Scientist: The target is the RNA-binding protein KhpA from Acidimicrobiia: MSDAETTDPVVDEVVEDDAAAEGGEPAANAKSVLEYLVKQVVDDPEAVSVSTSEGRRGGIQLDVRVGEGDMGRVIGKRGRIAQSIRTVVRAAAVKDDTTVDIEFVD

The starting minibinder is: DIIEIIIKFFRLYDELAEDLDPEQAEILAEGIVEFLEAFAEETGEYDEEVRRLIEEIKRRFKELIKKKKKKNQ

A model of the two together, with the target as the first chain:
Amino acid sequence: MSDAETTDPVVDEVVEDDAAAEGGEPAANAKSVLEYLVKQVVDDPEAVSVSTSEGRRGGIQLDVRVGEGDMGRVIGKRGRIAQSIRTVVRAAAVKDDTTVDIEFVD
Amino acid sequence: DIIEIIIKFFRLYDELAEDLDPEQAEILAEGIVEFLEAFAEETGEYDEEVRRLIEEIKRRFKELIKKKKKKNQ
């Protein structure tokens, strides 16, 4: 019986459970997509910022700020660009398993 | 460049639609097309080449959504 030199007992099962969602940033995918979309339409992408907060119904609120003169580009005529952004970002939130509300903040 | 944006958004559809059912994927596709049309109008870049590319993307979205419906049935 000579081959016993390698048996550390299996420490507990490998606990790489992906429970990180419990402490992770909520709506991270939706936030990333929102930033990406807004940066495509503005003149100053470096001024774009998105803040995350808890919404009133357990969803997530994303607040978008843009540089001077850029809000009109993000809203678009009759709000068409902003509405399309909301549609795409809400689809992205499906991966986050959450709902989002998007506010364009002056 | 509107053409580059159109290509980026087609790839965005591929990434996002993976987890969507066919009805959600249709809503996403409509949102992308609405964005592209509105942006092209706002920038004055809605010429014949851009119009043809948007129409091709609409056809490709219909194809992809039909394939999702068959897989889900």

All structures and binding effects here are computed predictions, not measurements.

Say we put T43K into the binder. Gain, loss, or no real change in predicted binding?

Colleague: No real change. Neither threonine nor lysine at this spot on the binder's second helix keeps steady contact with the target. The starting design remains the baseline.

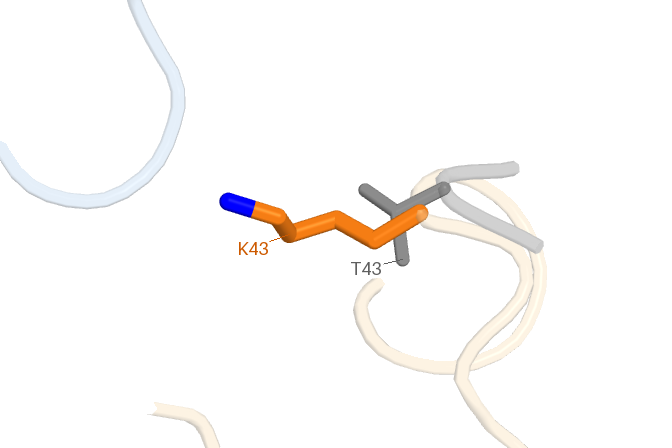
T43K, with no target residue near enough to draw; close-ups show old side chains in gray, new ones in orange and target residues in blue. Only one of the repeated predictions is pictured each time, with dashes for its possible hydrogen bonds; some don't hold up in repeat predictions, and the text doesn't count them.

Scientist: Will D19P with F39W let the binder engage the target more strongly?

Colleague: No, about as strongly, by prediction. In the binder's loop, proline keeps aspartate's contact with target K95 and adds V94. On the second helix, tryptophan keeps phenylalanine's contact with target V41 and adds Q40. The extra contacts bring no net benefit, so neither mutation is kept.

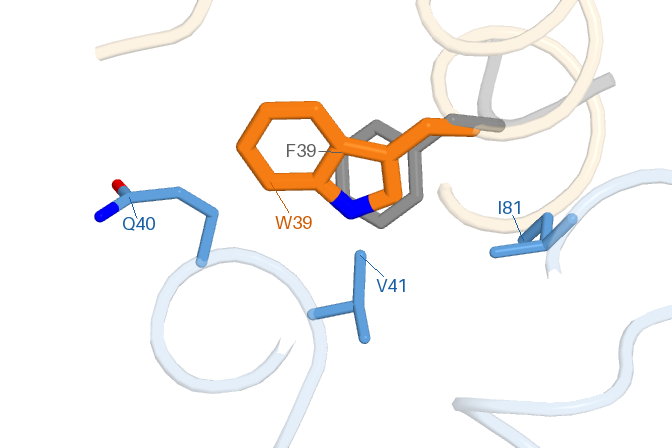
F39W with target Q40, V41 and I81.

Scientist: Tell me what A38E does to predicted affinity.

Colleague: It lowers it. Alanine rests against target R80. Glutamate forms a salt bridge with that arginine and reaches target I81, but binder E41 loses its own bridge to R80. The new charge probably just competes for an existing partner while crowding the site.

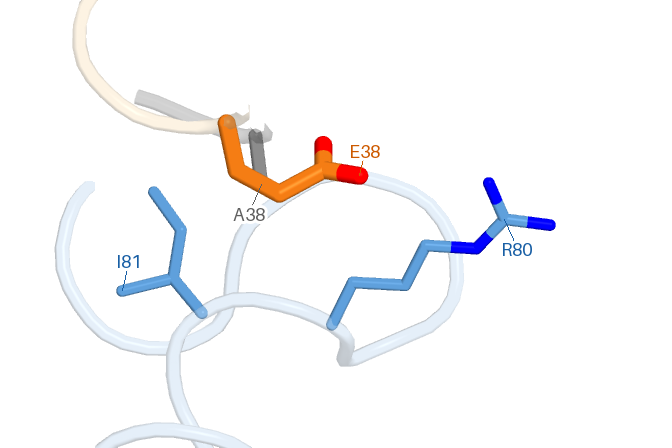
A38E with target R80 and I81.

Scientist: Compared with the baseline, does L28M improve binding?

Colleague: No, predicted binding is on a par. Leucine, on the second helix, sits against target V88 and A91. Methionine shifts to A91 and A92, while binder I32 settles onto V88. Binder E15, L16 and D19 lose their contacts around target A92 and K95, so it looks like an even trade.

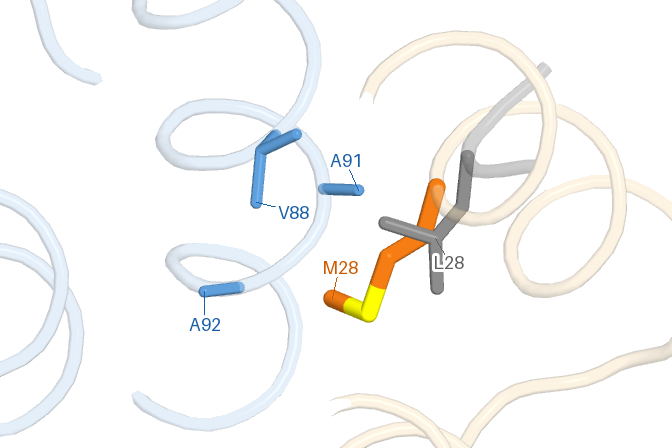
L28M with target V88, A91 and A92.

Scientist: Suppose we make F39I. Gain, loss, or no real change?

Colleague: No real change is predicted. Isoleucine meets target V41 as phenylalanine does, and binder F35 and A38 pick up target L37 and I81. An aromatic ring seems unnecessary here.

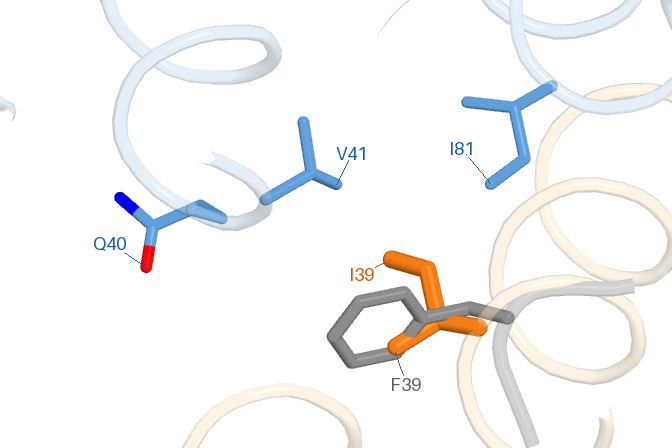
F39I with target Q40, V41 and I81.

Scientist: Will F39L make the binder engage more strongly?

Colleague: No, the prediction is about the same. Leucine only grazes target Q40, V41 and I81, and binder E15 loses its backbone hydrogen bond with target K95. Firm packing at position 39 appears to matter little.

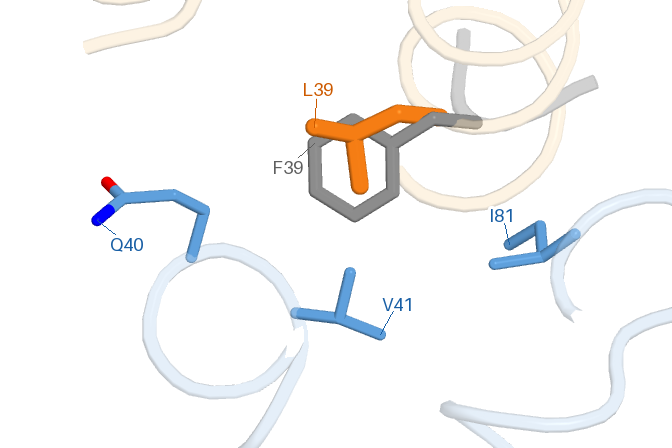
F39L with target Q40, V41 and I81.

Scientist: What do L20K and L28W together do to affinity?

Colleague: They lower it sharply in the prediction. The binder's loop leucine lies against target V94, whereas lysine finds no steady partner. Tryptophan keeps position 28 on target V88 and A91, but binder E15 and L16 let go of target K95 and A92. The lost hydrophobic contact, the added bulk or both could be responsible.

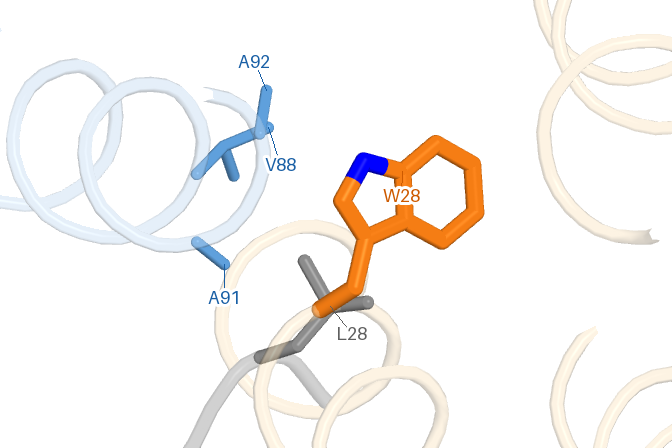
L28W with target V88, A91 and A92.

Scientist: Does L28W paired with I32F bind better than the baseline?

Colleague: No, predicted binding declines steeply. Tryptophan again meets target V88 and A91. Position 32 goes from brushing V88 to lying against target L37, while binder F9, L16 and L20 lose target L37, A92 and V94, respectively. The rings may wedge the helices apart, though their effects can't be separated.

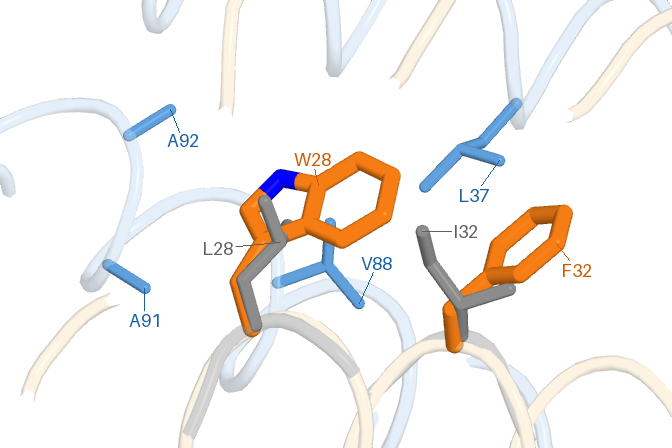
L28W and I32F with target L37, V88, A91 and A92, the old binder overlaid on the new pose.

Scientist: Say we introduce L12V. Gain, loss, or no real change?

Colleague: A predicted loss. Leucine, on the binder's first helix, lightly touches target L37 and V88, while valine contacts Y36 instead. The contacts don't clearly explain the drop, though valine is shorter and less suited to a helix.

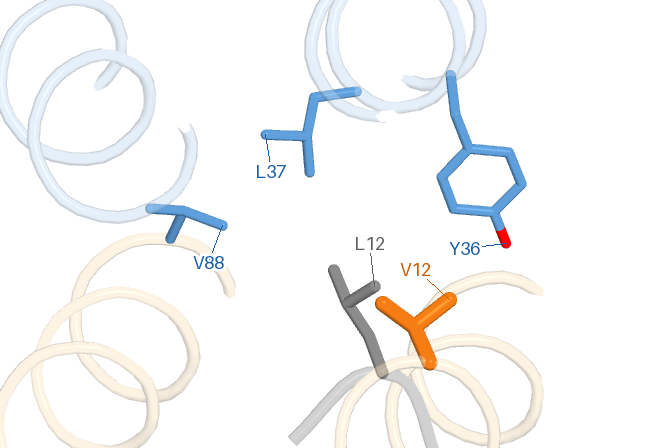
L12V with target Y36, L37 and V88.

Scientist: Will G31K strengthen the binder's hold?

Colleague: No, the predicted hold is far weaker. Glycine lets the second helix skim target S84, T87 and V88. Lysine contacts T87 and makes a backbone hydrogen bond with S84, but binder A38 and E41 lose target R80, and binder E15 loses target K95. A long side chain probably doesn't fit such a close approach.

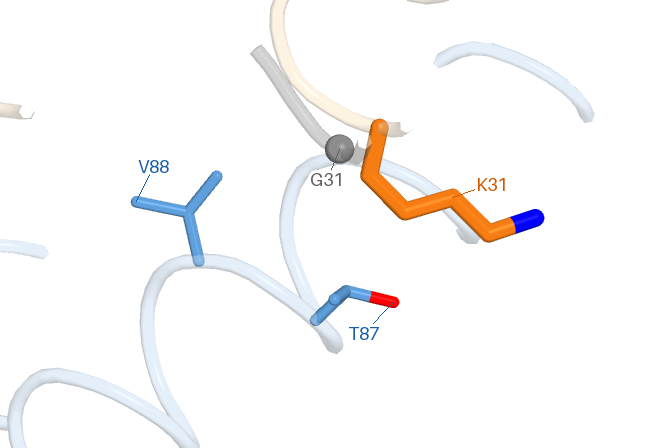
G31K with target T87 and V88.

Scientist: Tell me what L28F does to affinity.

Colleague: It lowers predicted affinity. Phenylalanine keeps leucine's contacts with target V88 and A91, while binder E15 and L16 lose target K95 and A92. Methionine causes those losses too without a penalty, so they aren't the whole explanation. Together with the tryptophan variants, this suggests that rigid rings fit poorly here.

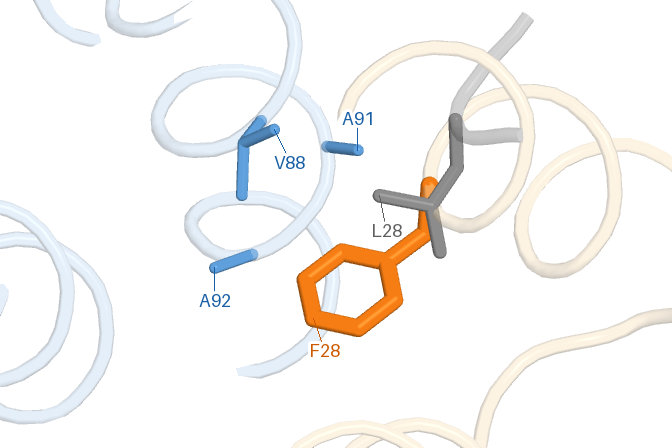
L28F with target V88, A91 and A92.

Scientist: Is binding improved in the F39K variant?

Colleague: No, it is predicted to be on a par. Lysine keeps the contact with target V41 and adds Q40, presumably using its hydrocarbon stem. Even a charge is tolerated here, and the baseline is still the starting design.

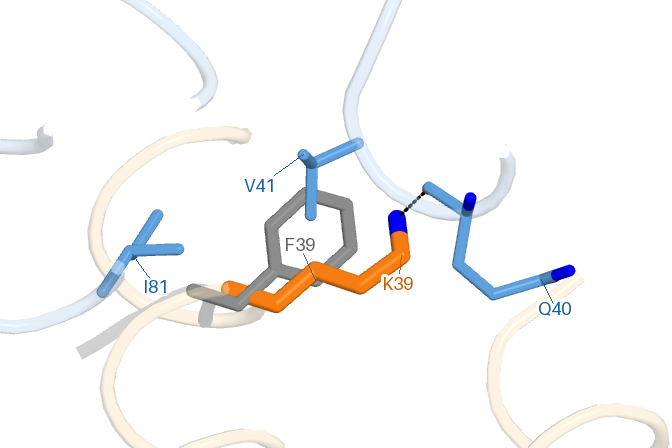
F39K with target Q40, V41 and I81.

Scientist: Suppose we make L16W. Gain, loss, or no real change?

Colleague: A predicted gain. Leucine, on the first helix, contacts target A92. Tryptophan instead spans target V33, Y36 and V88 and makes a backbone hydrogen bond with K95. The broad ring likely fills a hydrophobic space between target helices that leucine can't cover. This variant becomes the baseline.

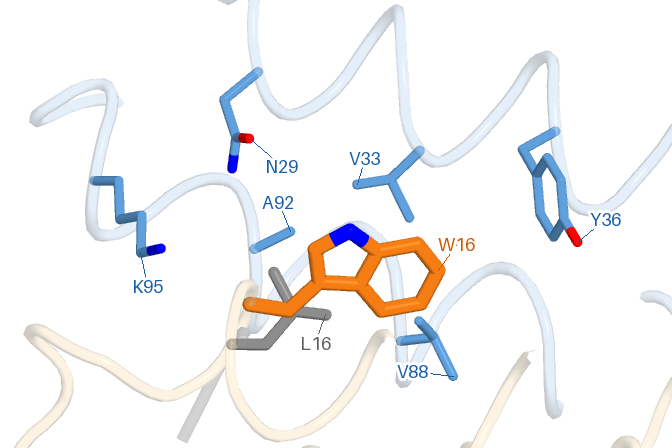
L16W with target N29, V33, Y36, V88, A92 and K95.

Scientist: Will adding A38L let it engage more strongly?

Colleague: No, far less strongly, according to the prediction. Leucine keeps alanine's contact with target R80 and adds I81, but binder E41 loses its salt bridge to R80, and binder W16 slips off target V88. Glutamate here breaks the same bridge, which points to size as the shared problem.

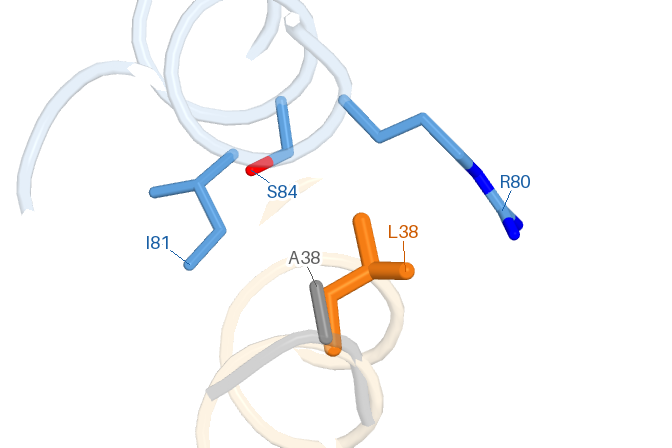
A38L with target R80, I81 and S84.

Scientist: What do E15R and R60K do to affinity?

Colleague: They leave predicted affinity about unchanged. Position 15 keeps its hydrogen bond with target K95 despite the charge reversal, as suits a bond involving backbone. Position 60, on the binder's third helix, has no steady target contact either way. Neither mutation is kept.

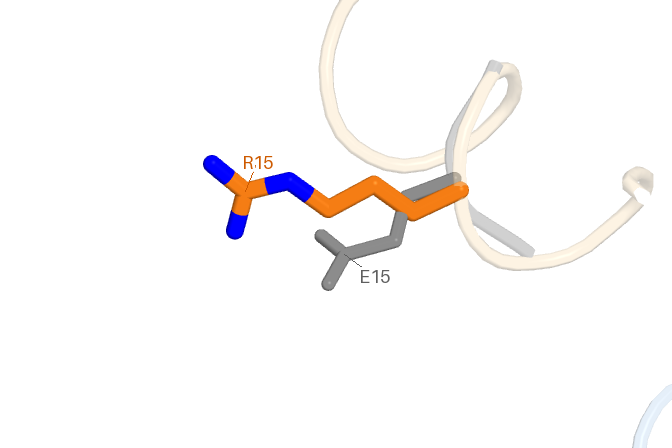
E15R, with no target residue near enough to draw.

Scientist: Does D19S improve on the baseline?

Colleague: No, predicted binding is comparable. Aspartate and serine both only brush target K95. Binder E15 and W16 lose their backbone hydrogen bonds with that lysine at no evident cost, so W16's benefit probably comes mainly from packing.

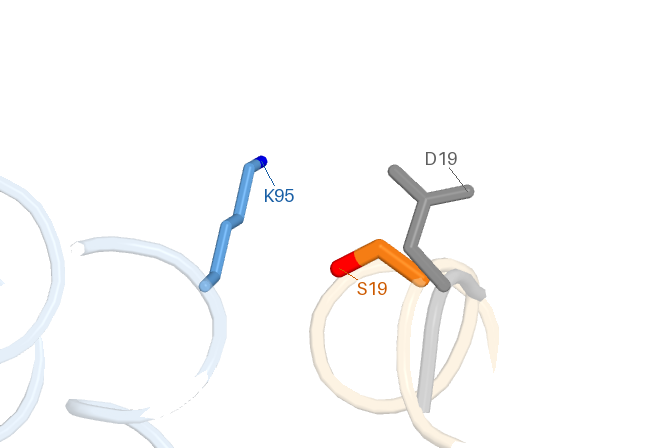
D19S with target K95.

Scientist: Say we add L28M and I32L. Gain, loss, or no real change?

Colleague: A gain is predicted, and this becomes the baseline. Methionine keeps leucine's contacts with target V88 and A91 and adds A92, while position 32 stays on V88. Binder W16 trades target V88 for L37, and binder F39 reaches target I81. The hydrophobic side chains seem to fit together better. L28M alone is neutral in the starting design, so the gain could come from I32L, the pairing or their fit with W16.

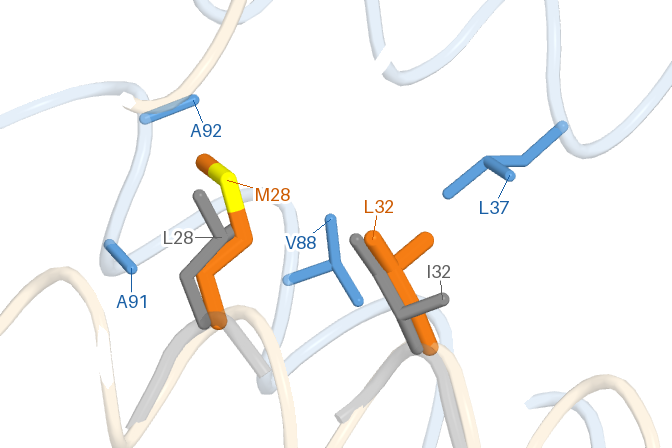
L28M and I32L with target L37, V88, A91 and A92.

Scientist: Which design is best overall?

Colleague: That one, carrying L16W, L28M and I32L. It is predicted to bind far better than the start, with a confidently modelled interface: DIIEIIIKFFRLYDEWAEDLDPEQAEIMAEGLVEFLEAFAEETGEYDEEVRRLIEEIKRRFKELIKKKKKKNQ

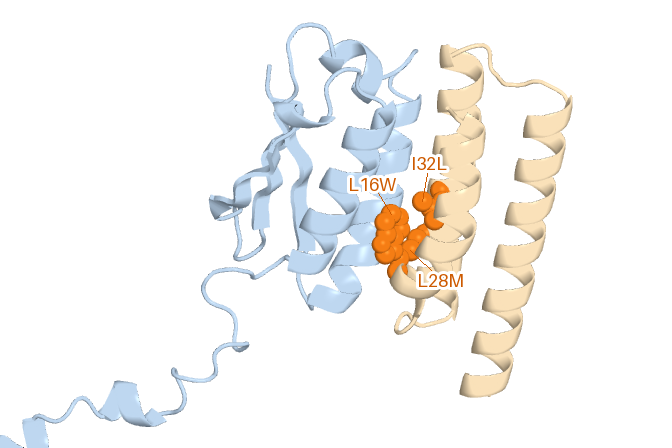
The final complex, with the target pale blue, the binder pale orange and side chains that differ from the start as orange spheres.

Scientist: So what does this target want from a binder?

Colleague: The predictions favor a closely fitted hydrophobic face. That means tryptophan at binder position 16 against target V33, Y36 and L37, leucine over valine at 12, and nonaromatic side chains, M28 with L32, over the target's V88 to A92 stretch.

Binder F9 covers target Y36 and L37, and binder F35 covers L37, V41, I81 and I85. Binder E34 and E41 form salt bridges with target R80, and binder E42 hydrogen-bonds to the backbone of target K77. No variant changes these residues, so their importance is inferred from contacts. Binder L20, against target V94, is safest left hydrophobic.

Binder position 39 accepts varied side chains, and the mutations at 15, 19, 43 and 60 make little difference. The predictions favor keeping G31 and A38 small and avoiding rings at 28, even where a larger side chain offers new contacts.